# Design review: a minibinder for a FeoA-like protein

The target was the ferrous iron transporter FeoA-like domain-containing protein from unclassified Candidatus Epulonipiscium.

Target sequence: MQLLEANERVNYRVKSVVGTEEIKSFLSTLGCYENKEIVVLKKTKSNYIVGINGVRYGIDVDIATAIEVI

Starting binder sequence: PSPAERVKAAVERVESESPEDAEEADELLNELMVAVGAFLDEIAGQPPSEEADELFDRAFDAAFKVVKRLVKKGAMDAESPDAIRVPTEEEANQ

Predicted structure:
């Protein structure tokens, strides 16, 4: 499912990152790639706060749409 | 002041001071994001709030706007321009 559908404060695993190689490379620098844990801490209209490897990031919703989880 | 009041004050400073270089921006954005993190921790487990959501979006909008402006004019070199780290208070005190 897409990260946009994920429940807040529930740990998921990244299934895939869909998009350009630029988006995949960017998210990989944050530790967001296949089989890594991710949690959505807060969803808002324009931004998501996500936890990756114990680090919290604010990312815009367009970037969040590139992340698929299981 | 409450974490929400801290975020609001920090956003207002970012919006009004309009930092011109990376050092100024980094100071203001760090203060803002520490306040955002504290607010996030305070509301953990609470039901959704439109007021809280709008404050988070205002904070990120102000922060991303500063980063984009300074990167565009060459005043800042952002490693991850599409993500902003939201530290814990513990991380911020190091």
């Amino acid at each position: 499912m897409q990260l946009l559908e994920a429940n807040e404060r529930v740990n998921y695993r990244v299934k895939s990152v869909v998009g350009t190689e630029e988006i995949k490379s960017f998210l990989s620098t944050l530790g967001c790639y296949e089989n890594k844990e991710i949690v959505v801490l807060k969803k808002t209209k324009s931004n998501y706060i996500v936890g990756i490897n114990g680090v919290r990031y604010g990312i815009d919703v367009d970037i969040a749409t590139a992340i698929e989880v299981i | 002041p409450s974490p929400a009041e801290r975020v609001k004050a920090a956003v207002e400073r970012v919006e009004s001071e309009s930092p011109e270089d990376a050092e100024e921006a980094d100071e203001l954005l760090n203060e803002l994001m520490v306040a955002v993190g504290a607010f996030l921790d305070e509301i953990a487990g609470q039901p959704p709030s439109e007021e809280a959501d709008e404050l988070f979006d205002r904070a990120f909008d102000a922060a991303f706007k500063v980063v984009k402006r300074l990167v565009k004019k060459g005043a800042m070199d952002a490693e991850s321009p599409d993500a902003i780290r939201v530290p814990t208070e513990e991380e911020a005190n190091q």

All structures here were computed, and every effect on binding is a prediction drawn from them, not a measurement.

## Helix 3 and the C-terminal loop

In round 1, given Asp57 to Ser in helix 3 and Ile84 to Tyr in the C-terminal loop, the variant was expected to bind less well than the starting design, which remained the template. Asp57 had hydrogen-bonded to the target's Thr44 and Asn47 and to the backbone of Lys45 and Ser46. The shorter, neutral serine bonded only to Ser46, a plausible source of the loss. Tyr84 kept the backbone bond to target Gly58.

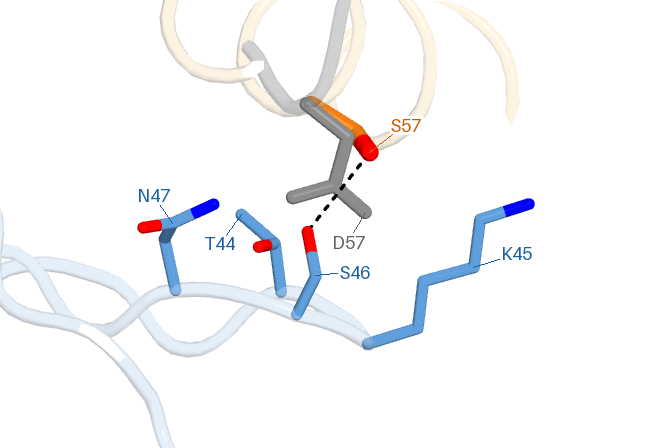
Asp57 to Ser, with the old side chain in gray, the new one in orange and target Thr44, Lys45, Ser46 and Asn47 in blue. Only one of the repeated predictions is pictured each time, with dashes for its possible hydrogen bonds; the discussion ignores those that don't recur across predictions.

With Phe56 to Leu in helix 3 and Asp82 to Lys in the loop, affinity in round 2 was predicted to stay about level. Leucine met the same target residues as the ring had: Lys42, Thr44 and Ile49. Lys82 stayed against target Phe26 and added a salt bridge to Glu22, but the pair brought no net benefit and was not kept.

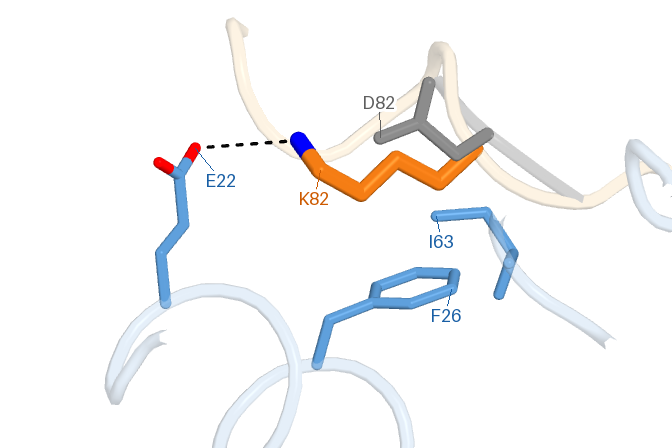
Asp82 to Lys, near target Glu22, Phe26 and Ile63.

Modelling estimated that Asp57 to Asn and the loop substitution Ala83 to Tyr diminished binding in round 3. Tyr83 retained target Phe26 and Leu30 and also reached Tyr57, while Asn57 preserved only the hydrogen bond to target Thr44. Asparagine is about the size of aspartate, so this result and round 1 suggested that the target's loop prefers a carboxylate, which can accept hydrogen bonds through both oxygens.

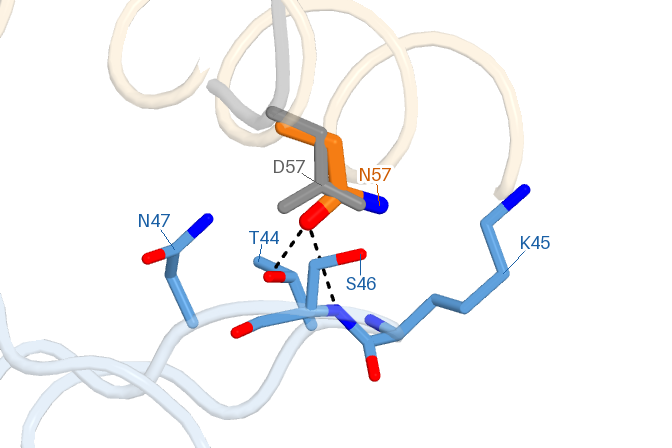
Asp57 to Asn, beside target Thr44, Lys45, Ser46 and Asn47.

Were the binder to take on Phe56 to Leu and Arg85 to Lys, as in round 4, the computed result would be essentially unchanged binding. Leu56 again reproduced the contacts of phenylalanine. In the loop, Lys85 lay against target Val55 and Tyr57 as arginine had, consistent with one long, positive side chain standing in for another.

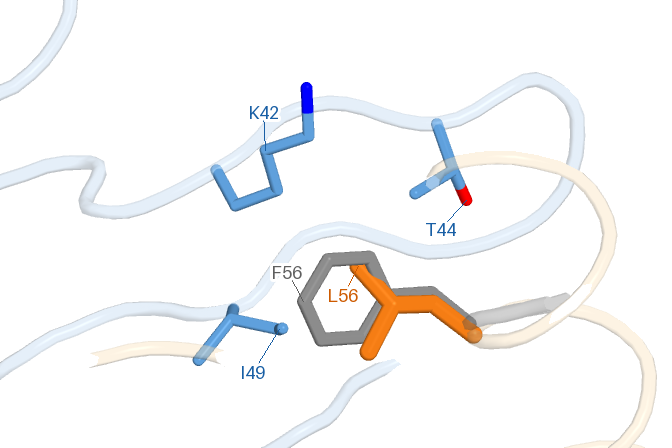
Phe56 to Leu, with target Lys42, Thr44 and Ile49.

The predicted outcome of Phe56 to Met and Asp82 to Glu, in round 5, was a complex of similar stability, and the template stood. Met56 kept target Ile49 but gave up Lys42 and Thr44, while the longer Glu82 reached target Ile63 as well as Phe26. Position 56 did not appear to need an aromatic ring.

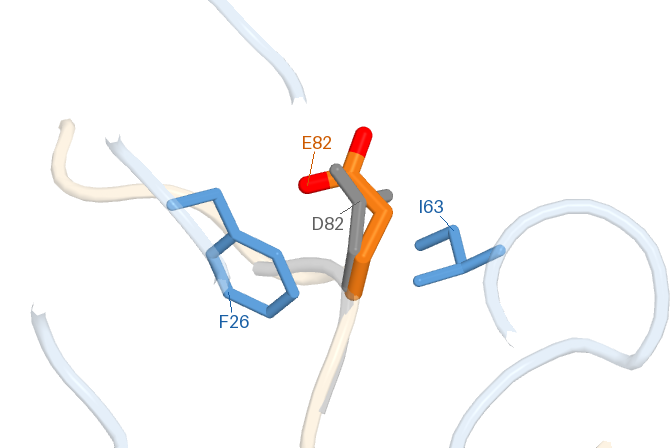
Asp82 to Glu, next to target Phe26 and Ile63.

Given Phe60 to Leu in helix 3 and Asp82 to Trp, the round 6 variant was expected to surpass the template in binding, and both substitutions were carried forward. Where aspartate had met only target Phe26, the broad indole also covered Glu22, Ile23 and Ile63, a largely nonpolar helical patch. Leu60 kept target Asn47 and Ile49 but left Gly58, which binder Phe64 now touched, and binder Asp61 gained a hydrogen bond to Asn47. Either the added burial or a better seating of helix 3 could explain the gain.

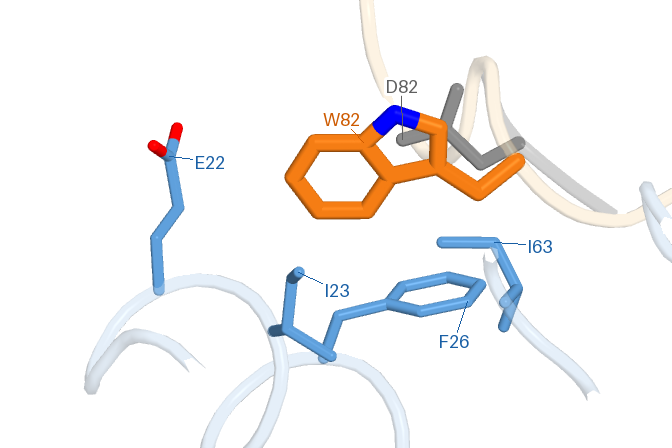
Asp82 to Trp, with target Glu22, Ile23, Phe26 and Ile63.

## Contacts along the target's strands

With Leu40 to Thr in helix 2 and Ala44 to Ile in the loop after it, affinity was predicted to decrease in round 7. Leu40 had rested against target Leu41, Ile49 and Arg56. The smaller, more polar threonine held only Ile49, and binder Leu60 lost that same residue. Ile44 made fuller contact with target Arg9, but probably could not offset the thinner hydrophobic cover.

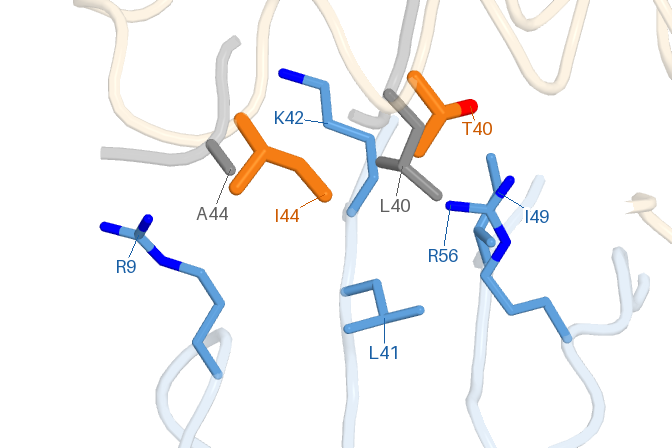
Leu40 to Thr and Ala44 to Ile, among target Arg9, Leu41, Lys42, Ile49 and Arg56.

In round 8, Phe64 to Tyr in helix 3 and Arg85 to Ile were estimated to weaken binding. Tyr64 stayed against target Ile59 and traded packing against Gly58 for hydrogen bonds to the backbone of Gly58 and Asp60. Ile85 kept target Val55 and Tyr57. These contacts did not explain the loss, although stripping water from a hydroxyl can cost more than its new bonds repay.

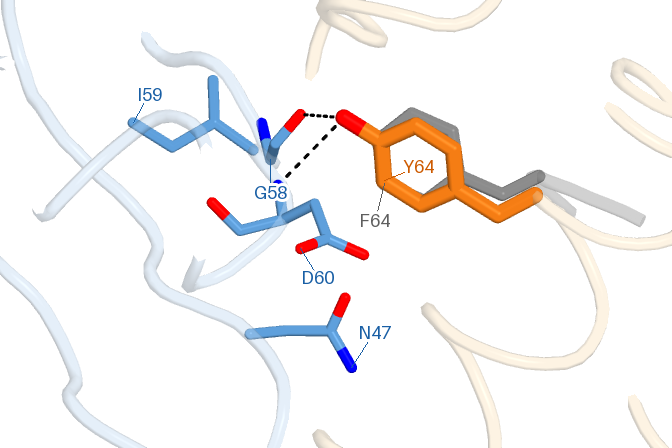
Phe64 to Tyr, near target Asn47, Gly58, Ile59 and Asp60.

Round 9 gave helix 3 Asp53 to Ser and Leu60 to Asp, and the computed result was a large loss of binding. The variant could not be placed reliably on the target, so its contacts were unknown. In the template, Asp53 formed a salt bridge with target Lys42, and Leu60 covered target Asn47 and Ile49. Removing an ion pair while putting a charge against a hydrophobic side chain was a likely cause.

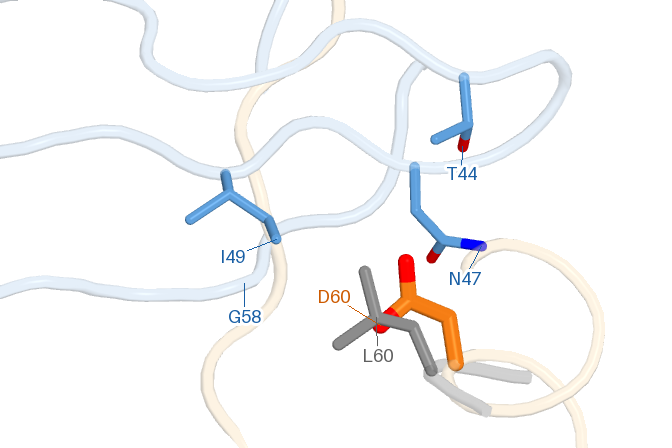
Leu60 to Asp, with the variant overlaid on the earlier design's pose beside target Thr44, Asn47, Ile49 and Gly58.

The predicted outcome of round 10, Asp53 to Ser with the loop substitution Val86 to Asn, was a greatly destabilized complex. Ser53 lost the salt bridge and only grazed the target. Val86 had paired its backbone with target Arg56 and also touched Tyr57, whereas Asn86 merely leaned on Arg56. Binder Pro87 lost its bond to that arginine too. The loop seemed to have loosened from the strand, though the two substitutions' shares could not be separated.

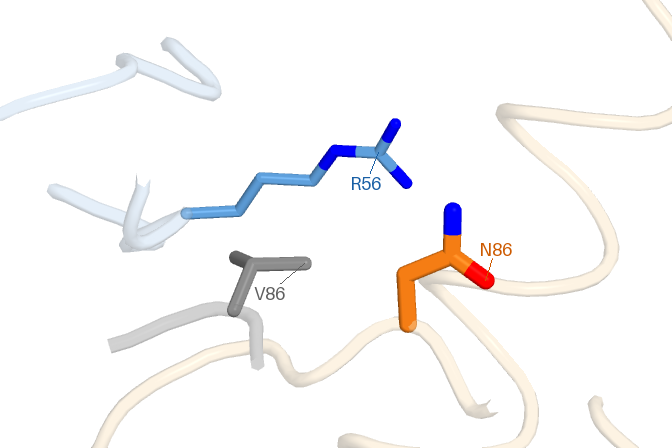
Val86 to Asn at target Arg56, with the old binder overlaid on the new pose.

Given Leu40 to Gln and the loop substitution Pro87 to Ala, the round 11 variant was expected to fall short of the template in binding. Gln40 kept target Ile49 and hydrogen-bonded to Arg56, but lost Leu41. Ala87 made no lasting contact, forfeiting proline's backbone bond to target Arg56, and binder Val86 lost a bond there as well. Reduced nonpolar contact and a more flexible loop may both have contributed.

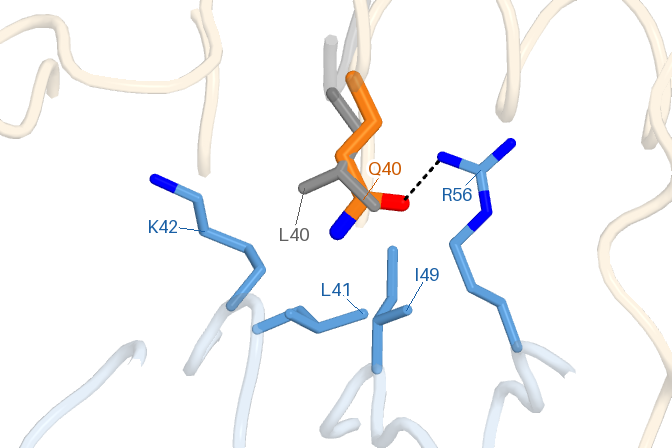
Leu40 to Gln, with target Leu41, Lys42, Ile49 and Arg56.

## The target's helical patch

With Trp82 to Tyr and Arg85 to Glu, affinity was predicted to hold roughly steady in round 12, and neither was adopted. Tyr82 lost target Ile23 but still covered Glu22, Phe26 and Ile63, adding a hydrogen bond to Glu22. Glu85 kept target Val55 and let go of Tyr57. In this pairing, a smaller ring and a reversed charge were apparently tolerated.

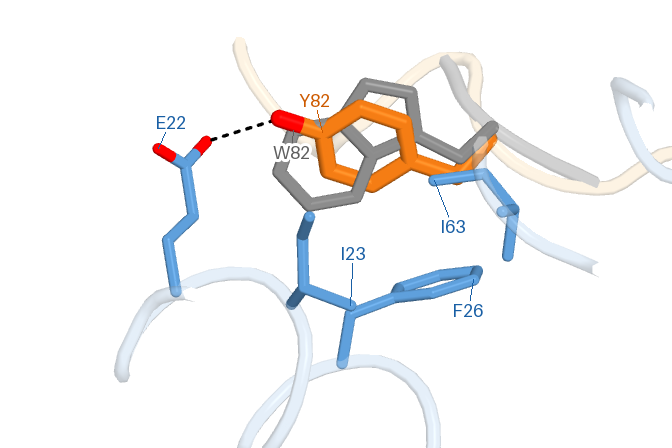
Trp82 to Tyr, beside target Glu22, Ile23, Phe26 and Ile63.

For round 13, modelling estimated that Ile43 to Val in helix 2 and Trp82 to Lys made little difference to binding, so the template stayed. Either side chain at binder position 43 only brushed target Lys42. Lys82 lay across target Phe26 and Ile63 and formed a salt bridge with Glu22, so its aliphatic stem and charged tip may have compensated for the missing indole.

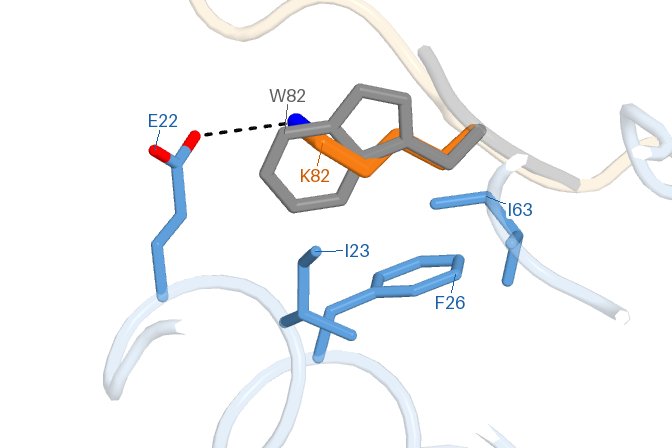
Trp82 to Lys, near target Glu22, Ile23, Phe26 and Ile63.

## Helices 1 and 2

Were the binder to take on Ala4 to Lys in helix 1 and Gly37 to Asn in helix 2, as in round 14, the predicted result would be improved binding. This variant became the template. Position 4 had no persistent target contact before or after, and position 37 remained at the fringe of target Arg56. Binder Leu60 gained target Gly58, while some contacts with target Arg56 and Tyr57 disappeared. The interface offered no clear explanation. Replacing a glycine may have steadied helix 2, but neither substitution was tried alone.

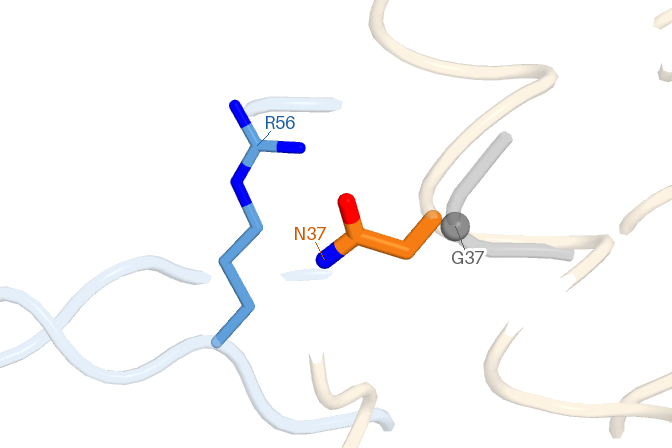
Gly37 to Asn, with target Arg56.

In round 15, the computed outcome of Leu40 to Ala and Trp82 to Glu was a less stable complex. Ala40 kept a backbone hydrogen bond to target Arg9 but no longer reached Leu41 or Ile49, and binder Leu60 lost target Ile49 and Gly58. Glu82 retained only Phe26 and Ile63 of the target's patch, bringing a like charge near Glu22. Lost hydrophobic contact probably outweighed a new salt bridge between binder Asp41 and target Arg9.

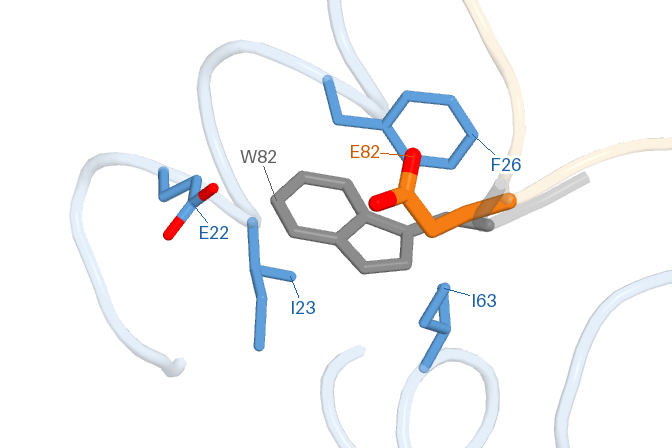
Trp82 to Glu, next to target Glu22, Ile23, Phe26 and Ile63.

## The C-terminal loop across strand and helices

Given Leu60 back to Phe and Val86 to Phe, the round 16 variant was expected to bind more weakly than the template. Phe60 touched the same target residues as leucine, and Phe86 kept valine's contacts while adding target Ile49. However, binder Asp61 lost its hydrogen bond to target Asn47, and binder Asp57 lost its bond to that residue's backbone. The extra bulk may have nudged helix 3 away from its polar partners.

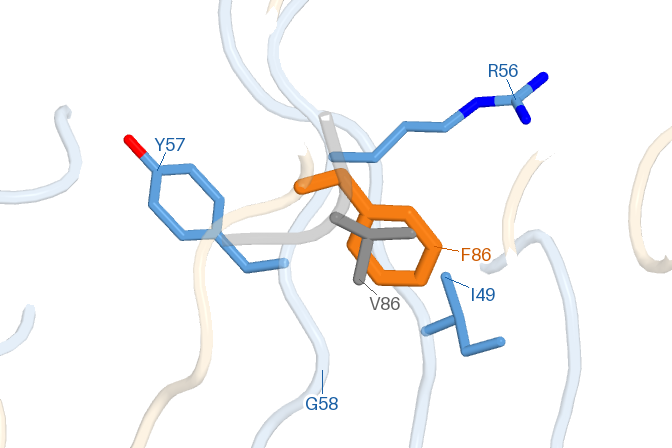
Val86 to Phe, among target Ile49, Arg56, Tyr57 and Gly58.

With the loop substitutions Glu79 to Lys and Val86 to Tyr, affinity was predicted to drop sharply in round 17. Position 79 scarcely reached target Phe26 in either form. Tyr86 preserved the backbone pairing with target Arg56 and extended to Gly58, but binder Asp57 shifted toward target Lys45 and lost its bonds to Asn47. As in round 16, a ring at position 86 coincided with disturbed helix 3 contacts, suggesting crowding, though the charge reversal could also have mattered.

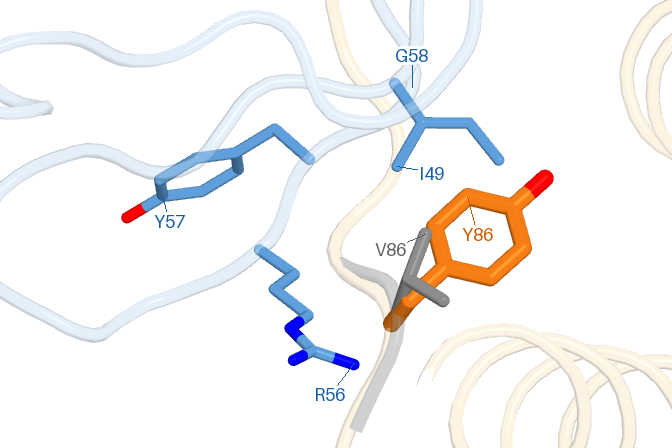
Val86 to Tyr, with target Ile49, Arg56, Tyr57 and Gly58.

Modelling estimated that Ala83 to Phe and Ile84 to Glu greatly diminished binding in round 18. Both new side chains touched target Phe26, and the backbone bond to target Gly58 survived. Binder Trp82, however, lost target Glu22, Phe26 and Ile63. Its new neighbours seemed to have displaced it from the patch.

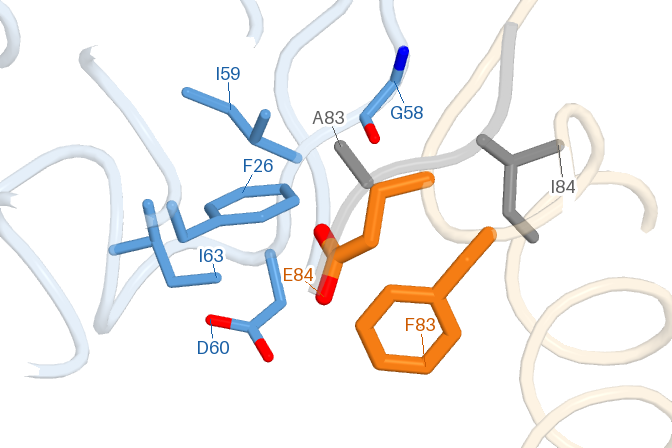
Ala83 to Phe and Ile84 to Glu, with the old binder overlaid on the new pose near target Phe26, Gly58, Ile59, Asp60 and Ile63.

Round 19 gave the binder Asp41 to Glu in helix 2 and Trp82 to Lys, and the predicted result was no appreciable change in binding, so neither was kept. Glu41 maintained the salt bridge to target Arg56. Lys82 again gave up target Ile23, paired with Glu22 and stayed against Phe26 and Ile63. Since lysine variants had matched templates bearing either aspartate or tryptophan here, the gain in round 6 could not be assigned to Trp82 alone.

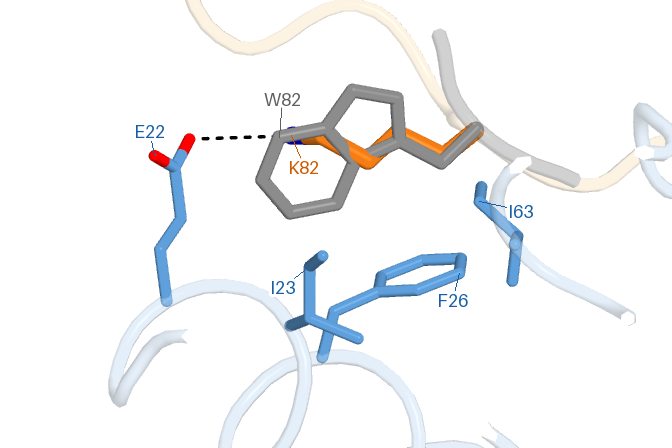
Trp82 to Lys, beside target Glu22, Ile23, Phe26 and Ile63.

## The interface as a whole

The best design came from round 14 and was predicted to bind better than the starting binder, with a confidently modelled interface. It carried Ala4 to Lys, Gly37 to Asn, Phe60 to Leu and Asp82 to Trp.

Final binder sequence: PSPKERVKAAVERVESESPEDAEEADELLNELMVAVNAFLDEIAGQPPSEEADELFDRALDAAFKVVKRLVKKGAMDAESPWAIRVPTEEEANQ

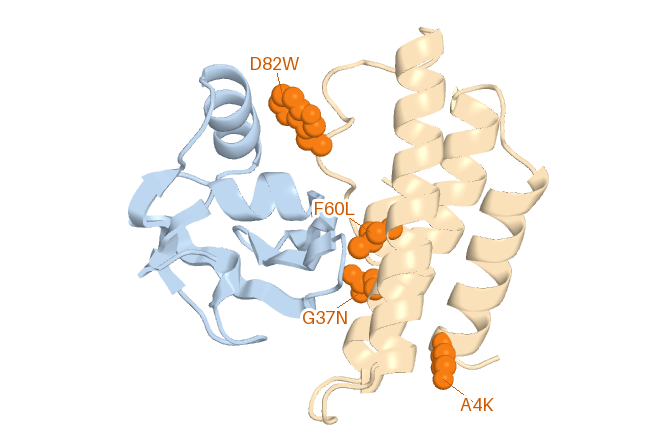
The final complex, with the target in pale blue, the binder in pale orange and the side chains that differ from the start as orange spheres.

Because substitutions came in pairs, preferences at single positions remain inferences. Over the target's strands, the predictions favored a hydrophobic centre around Ile49, supplied by binder Leu40, Leu60 and Phe, Leu or Met at position 56, with Phe64 nearby. Around it they favored acidic side chains: Asp57 at the target's Thr44 to Asn47 segment, Asp53 facing target Lys42, and Asp or Glu at position 41 facing target Arg56. Binder Lys4 and Asn37 were favored together, for reasons the contacts did not reveal.

In the binder's loop, the predictions favored backbone pairing of Ile84 and Val86 with target Gly58 and Arg56, a small residue at position 83, and Trp, Tyr or Lys at position 82 to span the target's Phe26, Ile63 and Glu22. Binder position 85 tolerated either charge. The predictions weighed against variants with a small or polar residue at 40, a charge at 60 or 84, no carboxylate at 53 or 57, a ring at 83, or an aromatic or polar replacement for Val86.